# Designing a nanobody against a Sphingomonas polyketide cyclase

The target is a polyketide cyclase from Sphingomonas, or possibly one domain of it. The binding site lies mostly on β-strands, with a few loops alongside, and mixes hydrophobic, polar and charged side chains.

Target sequence: MRQLATTIDTRASVGEVWTILSDFAAYRNWHPLVAMHGEAVFNATLTIEPTALRPGPGNPMIPARVVWYVPVELIGWRLGIRRLLWIDETYRVIALADGAQVLHEVQFSGLLARPTQMLIRRRVMLYLERTDQALQDRLPKGEDPVAPASSLHGTSGESWRQVGRKRF

Starting nanobody: QVQLVESGGGLVQAGGTLKLSCAASGSIDSDKLVAWYRQAPGKQRELVASIFFSDSTYYADSVKGRFTISKDNAENTLYLRMNSLKPEDTAVYYCKAIIRSDDTQEAYWGQGTQVTVSS

Structure prediction before any mutation:
């Protein structure tokens, strides 16, 4: 019903973005909040492991299913209980002239969708923002224009990273 | 099993308005992604606008603020209202739907409708 979504722009190619998004086995190496067990194939069964920062085994394993898979364009998975509550997380990768745009969404459906979204909306937005930052950090960093000489004073002198940032 | 038929294209002067329609025939389940694409001569087909599963919309930067995508579920029809048309908008416009059922995912394209914007 209501959309929870973010966008990011990157100088990385659509293929580079897709490689990261579709390699579920590597999520543990970059995703701050989950590991993924399963293959990125339409209709495949997944297990999502929330990776809390606390040490220890025994994190709950959440069953999910790949419900969207269009190579280099759209990937998404669904968790929840049929008719009662579905939670879908999707990534759409869109080519730009000098990189790619990534649309990252969580959708709720089913009988309990509205009250669940109202209850956890802020946590979902935080999840999207943290995940998007981690994705940006994992992507190949394009060469940014060197910051003006004034920005070299009082800083480490590192080049500025430029990730395209567009509202909507 | 689903056929998409575009209409509403034509010749229009720069600054003009057109409304494209895409009528779907056949049964459509609720889980779908619908979009308008366009392809100018000698160029690759590009995404113009789309509606995701629960009304989230996307617009390419080149059309943002000028084009509006909408749908009418009762009529099973997708629309693209194009305002402030520019010669650069000249292209064949295609409707696309990606439709998922329990165990299938299928993409459908319309045949396209020509939009020509004269200076």
């Amino acid at each position: 019903m209501r959309q929870l979504a973010t966008t990011i722009d990157t100088r990385a190619s659509v293929g580079e973005v897709w490689t990261i998004l579709s390699d579920f086995a590597a999520y543990r190496n970059w995703h701050p909040l989950v590991a993924m067990h399963g293959e990125a194939v339409f209709n495949a069964t997944l297990t999502i492991e929330p990776t809390a920062l606390r040490p220890g085994p025994g994190n709950p394993m959440i069953p999910a299913r790949v419900v969207w898979y269009v190579p280099v364009e759209l990937i998404g998975w669904r968790l929840g209980i049929r008719r009662l509550l579905w939670i879908d997380e999707t990534y759409r990768v869109i080519a730009l002239a000098d990189g790619a745009q990534v649309l990252h969404e969580v959708q709720f459906s089913g009988l309990l969708a509205r009250p669940t979204q109202m209850l956890i909306r802020r946590r979902v937005m935080l999840y999207l923002e943290r995940t998007d930052q981690a994705l940006q950090d994992r992507l190949p960093k394009g060469e940014d224009p060197v910051a003006p000489a004034s920005s070299l004073h009082g800083t480490s002198g590192e080049s500025w990273r430029q990730v395209g940032r567009k509202r909507f | 099993q689903v056929q998409l038929v575009e209409s509403g294209g034509g010749l229009v002067q720069a600054g003009g308005t057109l409304k494209l329609s895409c009528a779907a025939s056949g049964s459509i389940d609720s889980d779908k992604l619908v979009a308008w694409y366009r392809q100018a001569p000698g160029k690759q087909r590009e995404l113009v606008a789309s509606i995701f599963f629960s009304d989230s919309t996307y617009y390419a930067d080149s059309v943002k603020g000028r084009f509006t995508i909408s749908k009418d579920n009762a009529e099973n029809t997708l629309y693209l209202r194009m305002n402030s048309l520019k010669p650069e908008d000249t292209a064949v416009y295609y409707c696309k739907a990606i439709i998922r059922s329990d165990d299938t995912q299928e993409a459908y394209w319309g045949q396209g409708t020509q939009v020509t914007v004269s200076s």

Residues are numbered sequentially along each chain, not by an antibody scheme. Every structure and outcome here is a computational prediction, and none comes from an experiment. Each round mutates the parent sequence, meaning the best design so far, and is judged against it.

## First contacts in the three CDR loops

Round 1 changes Ser54 to Asp in CDR2, where the serine has a backbone-mediated hydrogen bond with target Gln3. The mutation is predicted to weaken binding greatly. No reliable binding geometry emerges, so there are no new contacts to read. A negative charge may be unwelcome here.

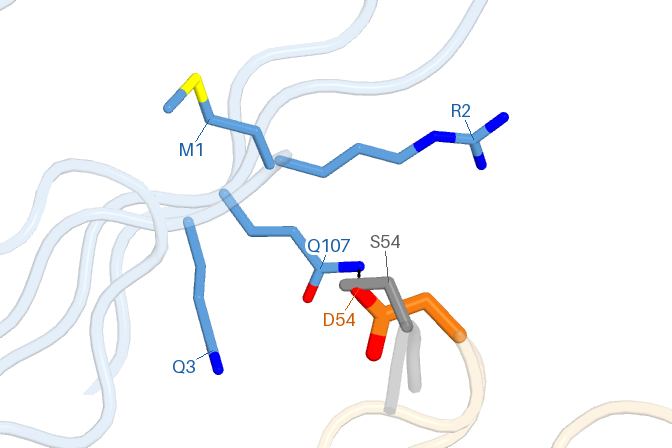
Ser54 to Asp near target Gln3 and Gln107, with the old side chain gray, the new one orange and target residues blue. Here and below, any dashes link polar atoms that lie close in one sampled model; the discussion ignores those that don't recur across predictions.

In round 2, CDR3 takes Gln105 to Pro. The glutamine lies against target Phe42, Trp68, Tyr69 and Val70 and hydrogen-bonds to the Tyr69 backbone. The modelled interaction gets weaker. The nanobody moves, and proline keeps the other neighbours but loses Tyr69. Its ring restricts the backbone and leaves no amide hydrogen to donate, which may suit this loop poorly.

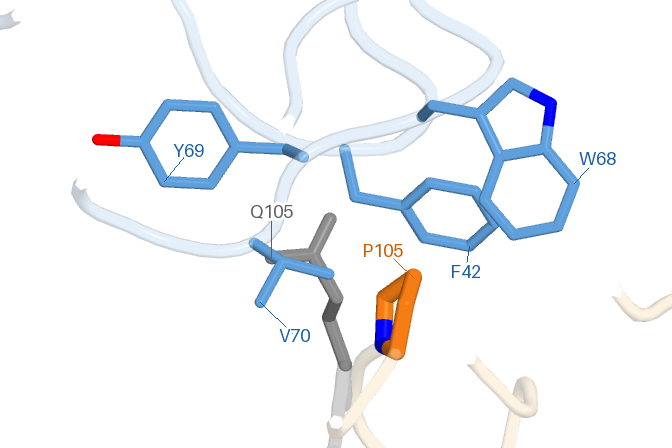
Gln105 to Pro beside target Phe42, Trp68, Tyr69 and Val70, with the old binder overlaid on the new pose.

Round 3 tests Asp31 to Leu in CDR1, at a residue that forms a salt bridge with target Arg78. This is predicted to weaken binding. Leucine finds no lasting partner and the binder repositions: its Lys32 meets target Trp68 and its Ser56 hydrogen-bonds to target Gln3, while its Phe52 leaves target Glu105. The lost charge pair is the likely cost.

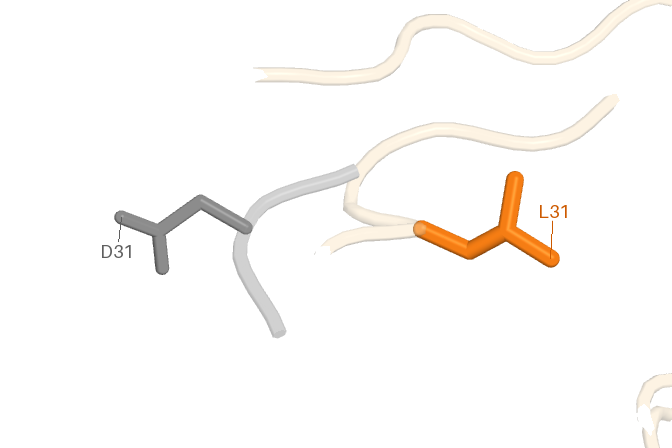
Asp31 to Leu, with the old binder overlaid on the new pose and no target residue near enough to draw.

Round 4 combines Asp31 to Ser with Leu33 to Ile. The aspartate pairs with target Arg78, and the leucine rests against target Leu74 and Arg92. Together they make the modelled interaction weaker. Ser31 only grazes target Trp68, while Ile33 keeps Leu74 and trades Arg92 for Trp68. The missing salt bridge is again a suspect, but the two effects cannot be separated.

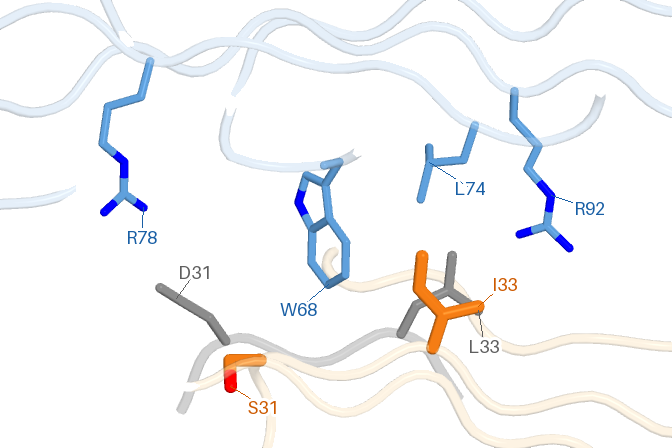
Asp31 to Ser and Leu33 to Ile among target Trp68, Leu74, Arg78 and Arg92.

Round 5 makes Ser50 to Arg in CDR2, where the serine hydrogen-bonds to target Arg92. Binding is predicted to weaken sharply, and the complex has no dependable arrangement. A long, positive side chain beside another arginine probably brings both crowding and repulsion.

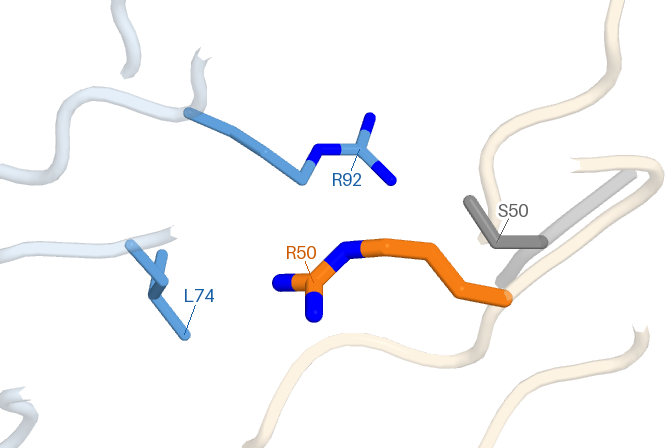
Ser50 to Arg near target Leu74 and Arg92.

With Asp31 to Phe, round 6 puts an aromatic ring in place of the partner of target Arg78. The modelled interaction weakens. The binder resettles and its Ser56 gains a hydrogen bond to target Gln3, but Phe31 holds no steady contact. A ring can stack against arginine, yet this one apparently offers no substitute for the charge.

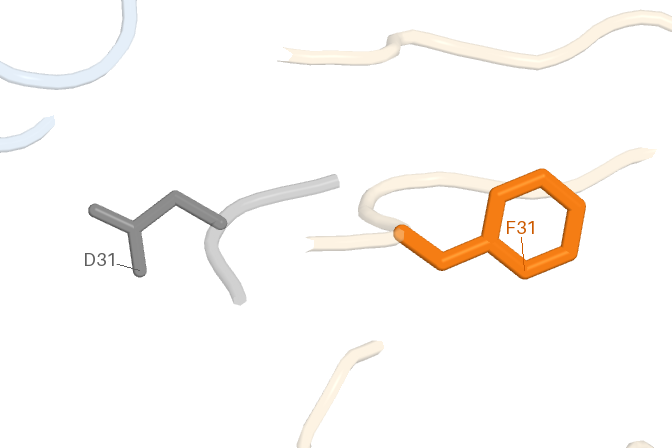
Asp31 to Phe, with the old binder superposed on the new pose and no target residue within drawing range.

Round 7 tries Gln105 to Phe, where the glutamine contacts target Phe42, Trp68, Tyr69 and Val70. The result is a much weaker modelled interaction, with no trustworthy placement of the nanobody. Although the surroundings are largely aromatic, a rigid ring may be too bulky to fit among them.

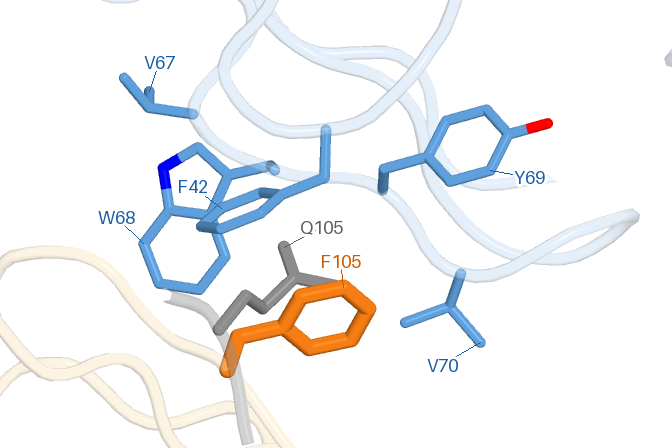
Gln105 to Phe with target Phe42, Val67, Trp68, Tyr69 and Val70.

## The CDR2 aromatics and their neighbours

Round 8 pairs Phe52 to Ala with Phe53 to Tyr. Phe52 covers target Arg92, Leu103 and Glu105, and Phe53 touches target Trp68 and Gln107. The pair is predicted to weaken binding severely, and no well-defined complex forms. Removing the ring at 52 plausibly leaves a cavity, though the tyrosine's new hydroxyl could also contribute.

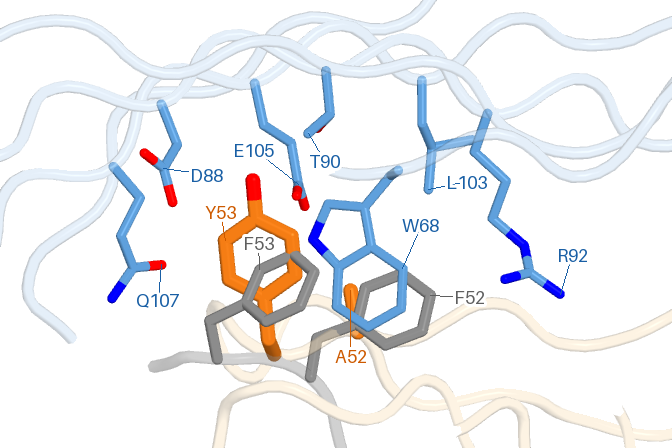
Phe52 to Ala and Phe53 to Tyr amid target Trp68, Arg92, Leu103, Glu105 and Gln107.

Round 9 changes Lys32 to Arg, at a CDR1 residue that only brushes target Trp68. Predicted binding is essentially unchanged, and the parent sequence stays. The binder moves, but arginine makes the same marginal contact, as seems reasonable for a swap that preserves charge at a peripheral position.

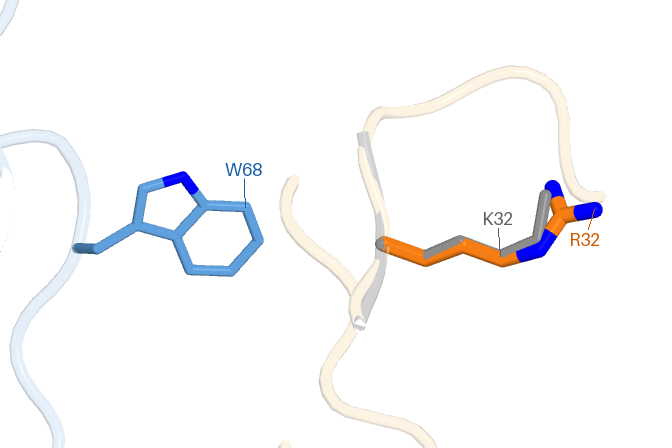
Lys32 to Arg next to target Trp68, with the old binder overlaid on the new pose.

In round 10 the mutation is Phe53 to Trp, enlarging the ring that touches target Trp68 and Gln107. It is predicted to strengthen binding, and Trp53 enters the parent sequence. The tryptophan keeps Gln107 but gives up Trp68. As the binder reorients, its Phe52 leaves target Leu103 and Glu105 for Trp68 and Thr90. The benefit may come from reseating both rings on the strands.

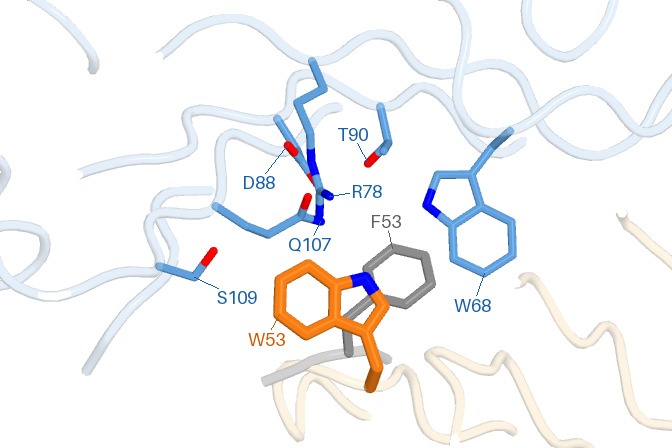
Phe53 to Trp, surrounded by target residues including Trp68, Thr90, Gln107 and Ser109.

Round 11 makes Ser56 to Val. In the current parent sequence, this CDR2 serine hydrogen-bonds to target Glu105. The modelled interaction gets far weaker. Valine touches target Leu103 instead, and the binder's Phe52 slips from target Trp68 back to Glu105. A hydrophobic contact seems poor compensation for taking a hydroxyl away from a carboxylate.

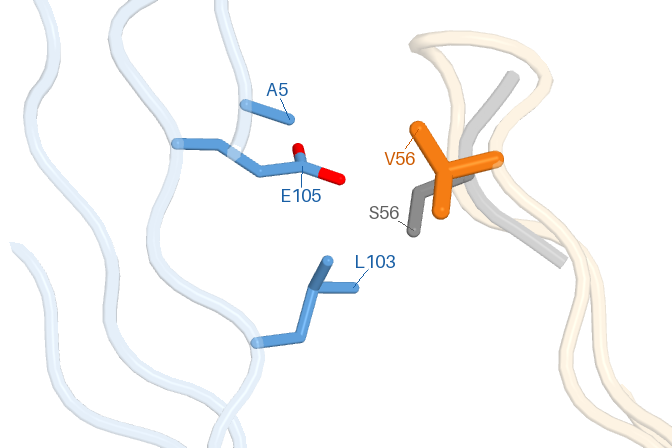
Ser56 to Val near target Ala5, Leu103 and Glu105, with the old binder superposed on the new pose.

## CDR1 beside target Arg78 and Arg92

Round 12 tests Asp31 to Tyr. The aspartate now touches target Trp68 as well as pairing with Arg78. A large weakening of binding is predicted. Tyrosine merely skims Trp68, and the binder is displaced. Its Lys32 picks up target Trp68 and Thr90, its Phe52 exchanges Trp68 for Arg92, and its Arg100 loses a hydrogen bond to the target's Val67 backbone. Every replacement of Asp31 has removed the charge, which suggests that the salt bridge helps position the nanobody.

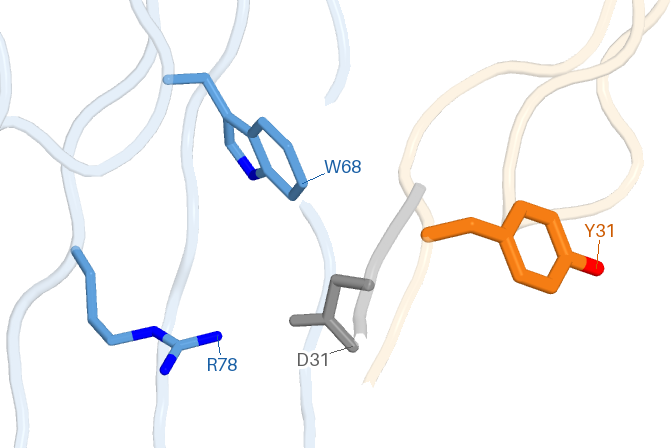
Asp31 to Tyr beside target Trp68 and Arg78.

Round 13 introduces Leu33 to Lys, where the leucine leans on target Arg92. The modelled interaction becomes much weaker, with no convincing bound arrangement. As in round 5, a positive charge arrives near Arg92, so repulsion is a reasonable guess, along with the cost of burying that charge.

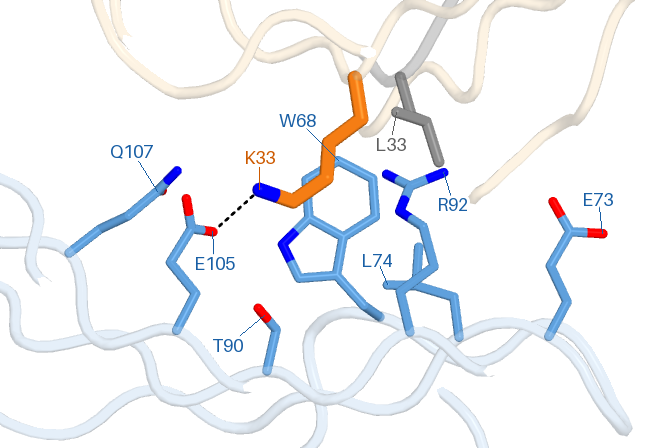
Leu33 to Lys among target residues including Trp68, Glu73, Leu74 and Arg92.

## CDR3 and CDR2 around target Trp68

Round 14 changes Gln105 to Leu. The glutamine currently contacts target Phe42 and Tyr69 and bonds to the Tyr69 backbone. The modelled interaction gets stronger, and Leu105 is carried forward.

Leucine nestles against target Phe42, Trp68 and Tyr69, and its backbone hydrogen-bonds to that of target Gln162. The binder shifts, so that its Ser54 bonds to target Gln107, its Thr57 bonds to Gln3 and its Glu106 meets Arg161. Its Phe52 loses target Thr90, and its Trp53 loses Gln107.

The Tyr69 hydrogen bond is evidently dispensable. Leucine may succeed by being hydrophobic without proline's backbone constraint or phenylalanine's bulk, although those two were tried before Trp53 was present.

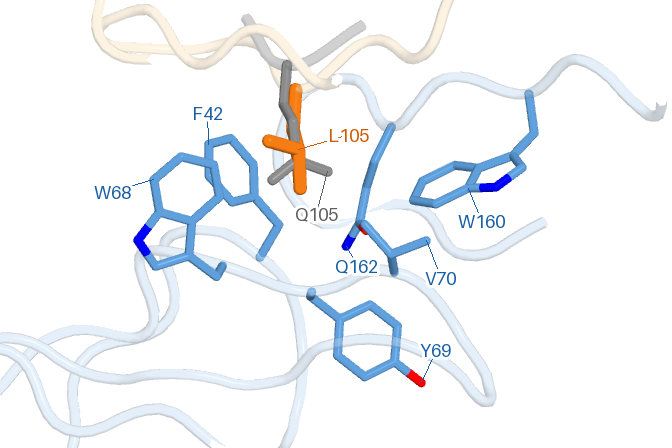
Gln105 to Leu with target Phe42, Trp68, Tyr69 and Gln162, the old binder overlaid on the new pose.

Round 15 makes Phe52 to Trp, where the ring now sits against target Trp68 and Leu74. This is predicted to strengthen binding, and Trp52 joins the parent sequence. It keeps both neighbours, reaches target Thr90 and Gln107, and hydrogen-bonds to target Glu105, while the binder's Trp53 loses target Ser109. An indole offers a broad face and an NH donor, which probably suits this partly polar patch.

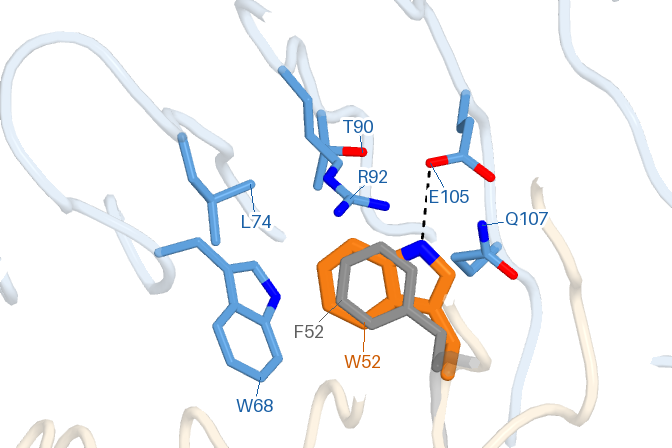
Phe52 to Trp among target Trp68, Leu74, Thr90, Glu105 and Gln107.

Round 16 combines Ser54 to Thr with Ala107 to Val. The serine hydrogen-bonds to target Gln107, while the alanine, in CDR3, touches target Trp160 and pairs with it backbone to backbone. The modelled interaction strengthens, and both mutations are kept.

The new residues retain the same partners, and the binder's Arg100 comes near the like charge of target Arg65, so the contacts do not explain the gain. Both side chains are β-branched and may steady the local backbone, but neither can be credited alone.

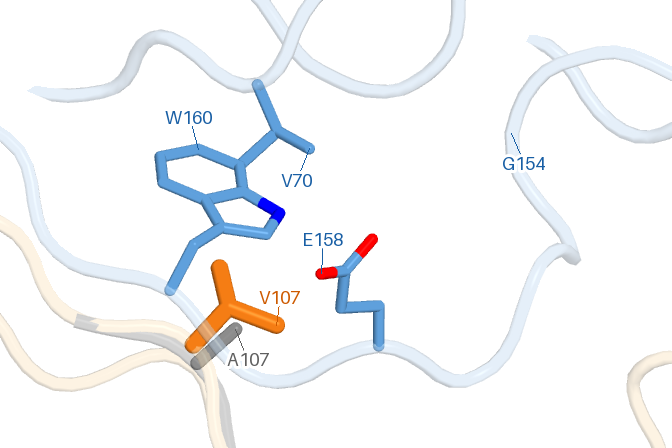
Ala107 to Val near target Val70, Gly154, Glu158 and Trp160.

## The interface as a whole

The best design is that of round 16, carrying Trp52, Trp53, Thr54, Leu105 and Val107. Its interface is modelled with confidence, and it is predicted to bind far more strongly than the start.

Final nanobody: QVQLVESGGGLVQAGGTLKLSCAASGSIDSDKLVAWYRQAPGKQRELVASIWWTDSTYYADSVKGRFTISKDNAENTLYLRMNSLKPEDTAVYYCKAIIRSDDTLEVYWGQGTQVTVSS

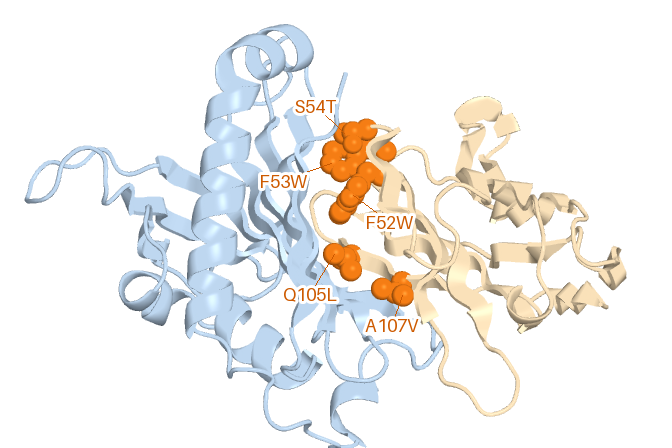
The final complex, with the target pale blue, the binder pale orange and side chains that differ from the start as orange spheres.

The predictions favor a hydrophobic center around target Trp68. That means tryptophans at binder positions 52 and 53, with Trp52 also bonding to target Glu105, and leucine at binder 105 against target Phe42, Trp68 and Tyr69. CDR3 adds backbone pairing with target Trp160, Gln162 and Gly164, with valine fitting at binder 107.

Around that center, they favor matched polar partners: the binder's Asp31 for target Arg78, and small hydroxyl side chains at binder 50, 54 and 56, which finally engage target Arg92 and Gln107. The binder's Lys96 pairs with target Glu73 and its Glu106 with Arg161, though neither was varied.

They disfavor neutral replacements at binder 31, positive charge at 33 or 50 beside target Arg92, aspartate at 54, valine at 56, and proline or phenylalanine at 105. Alanine at 52 also looks risky, though it was tested only together with tyrosine at 53.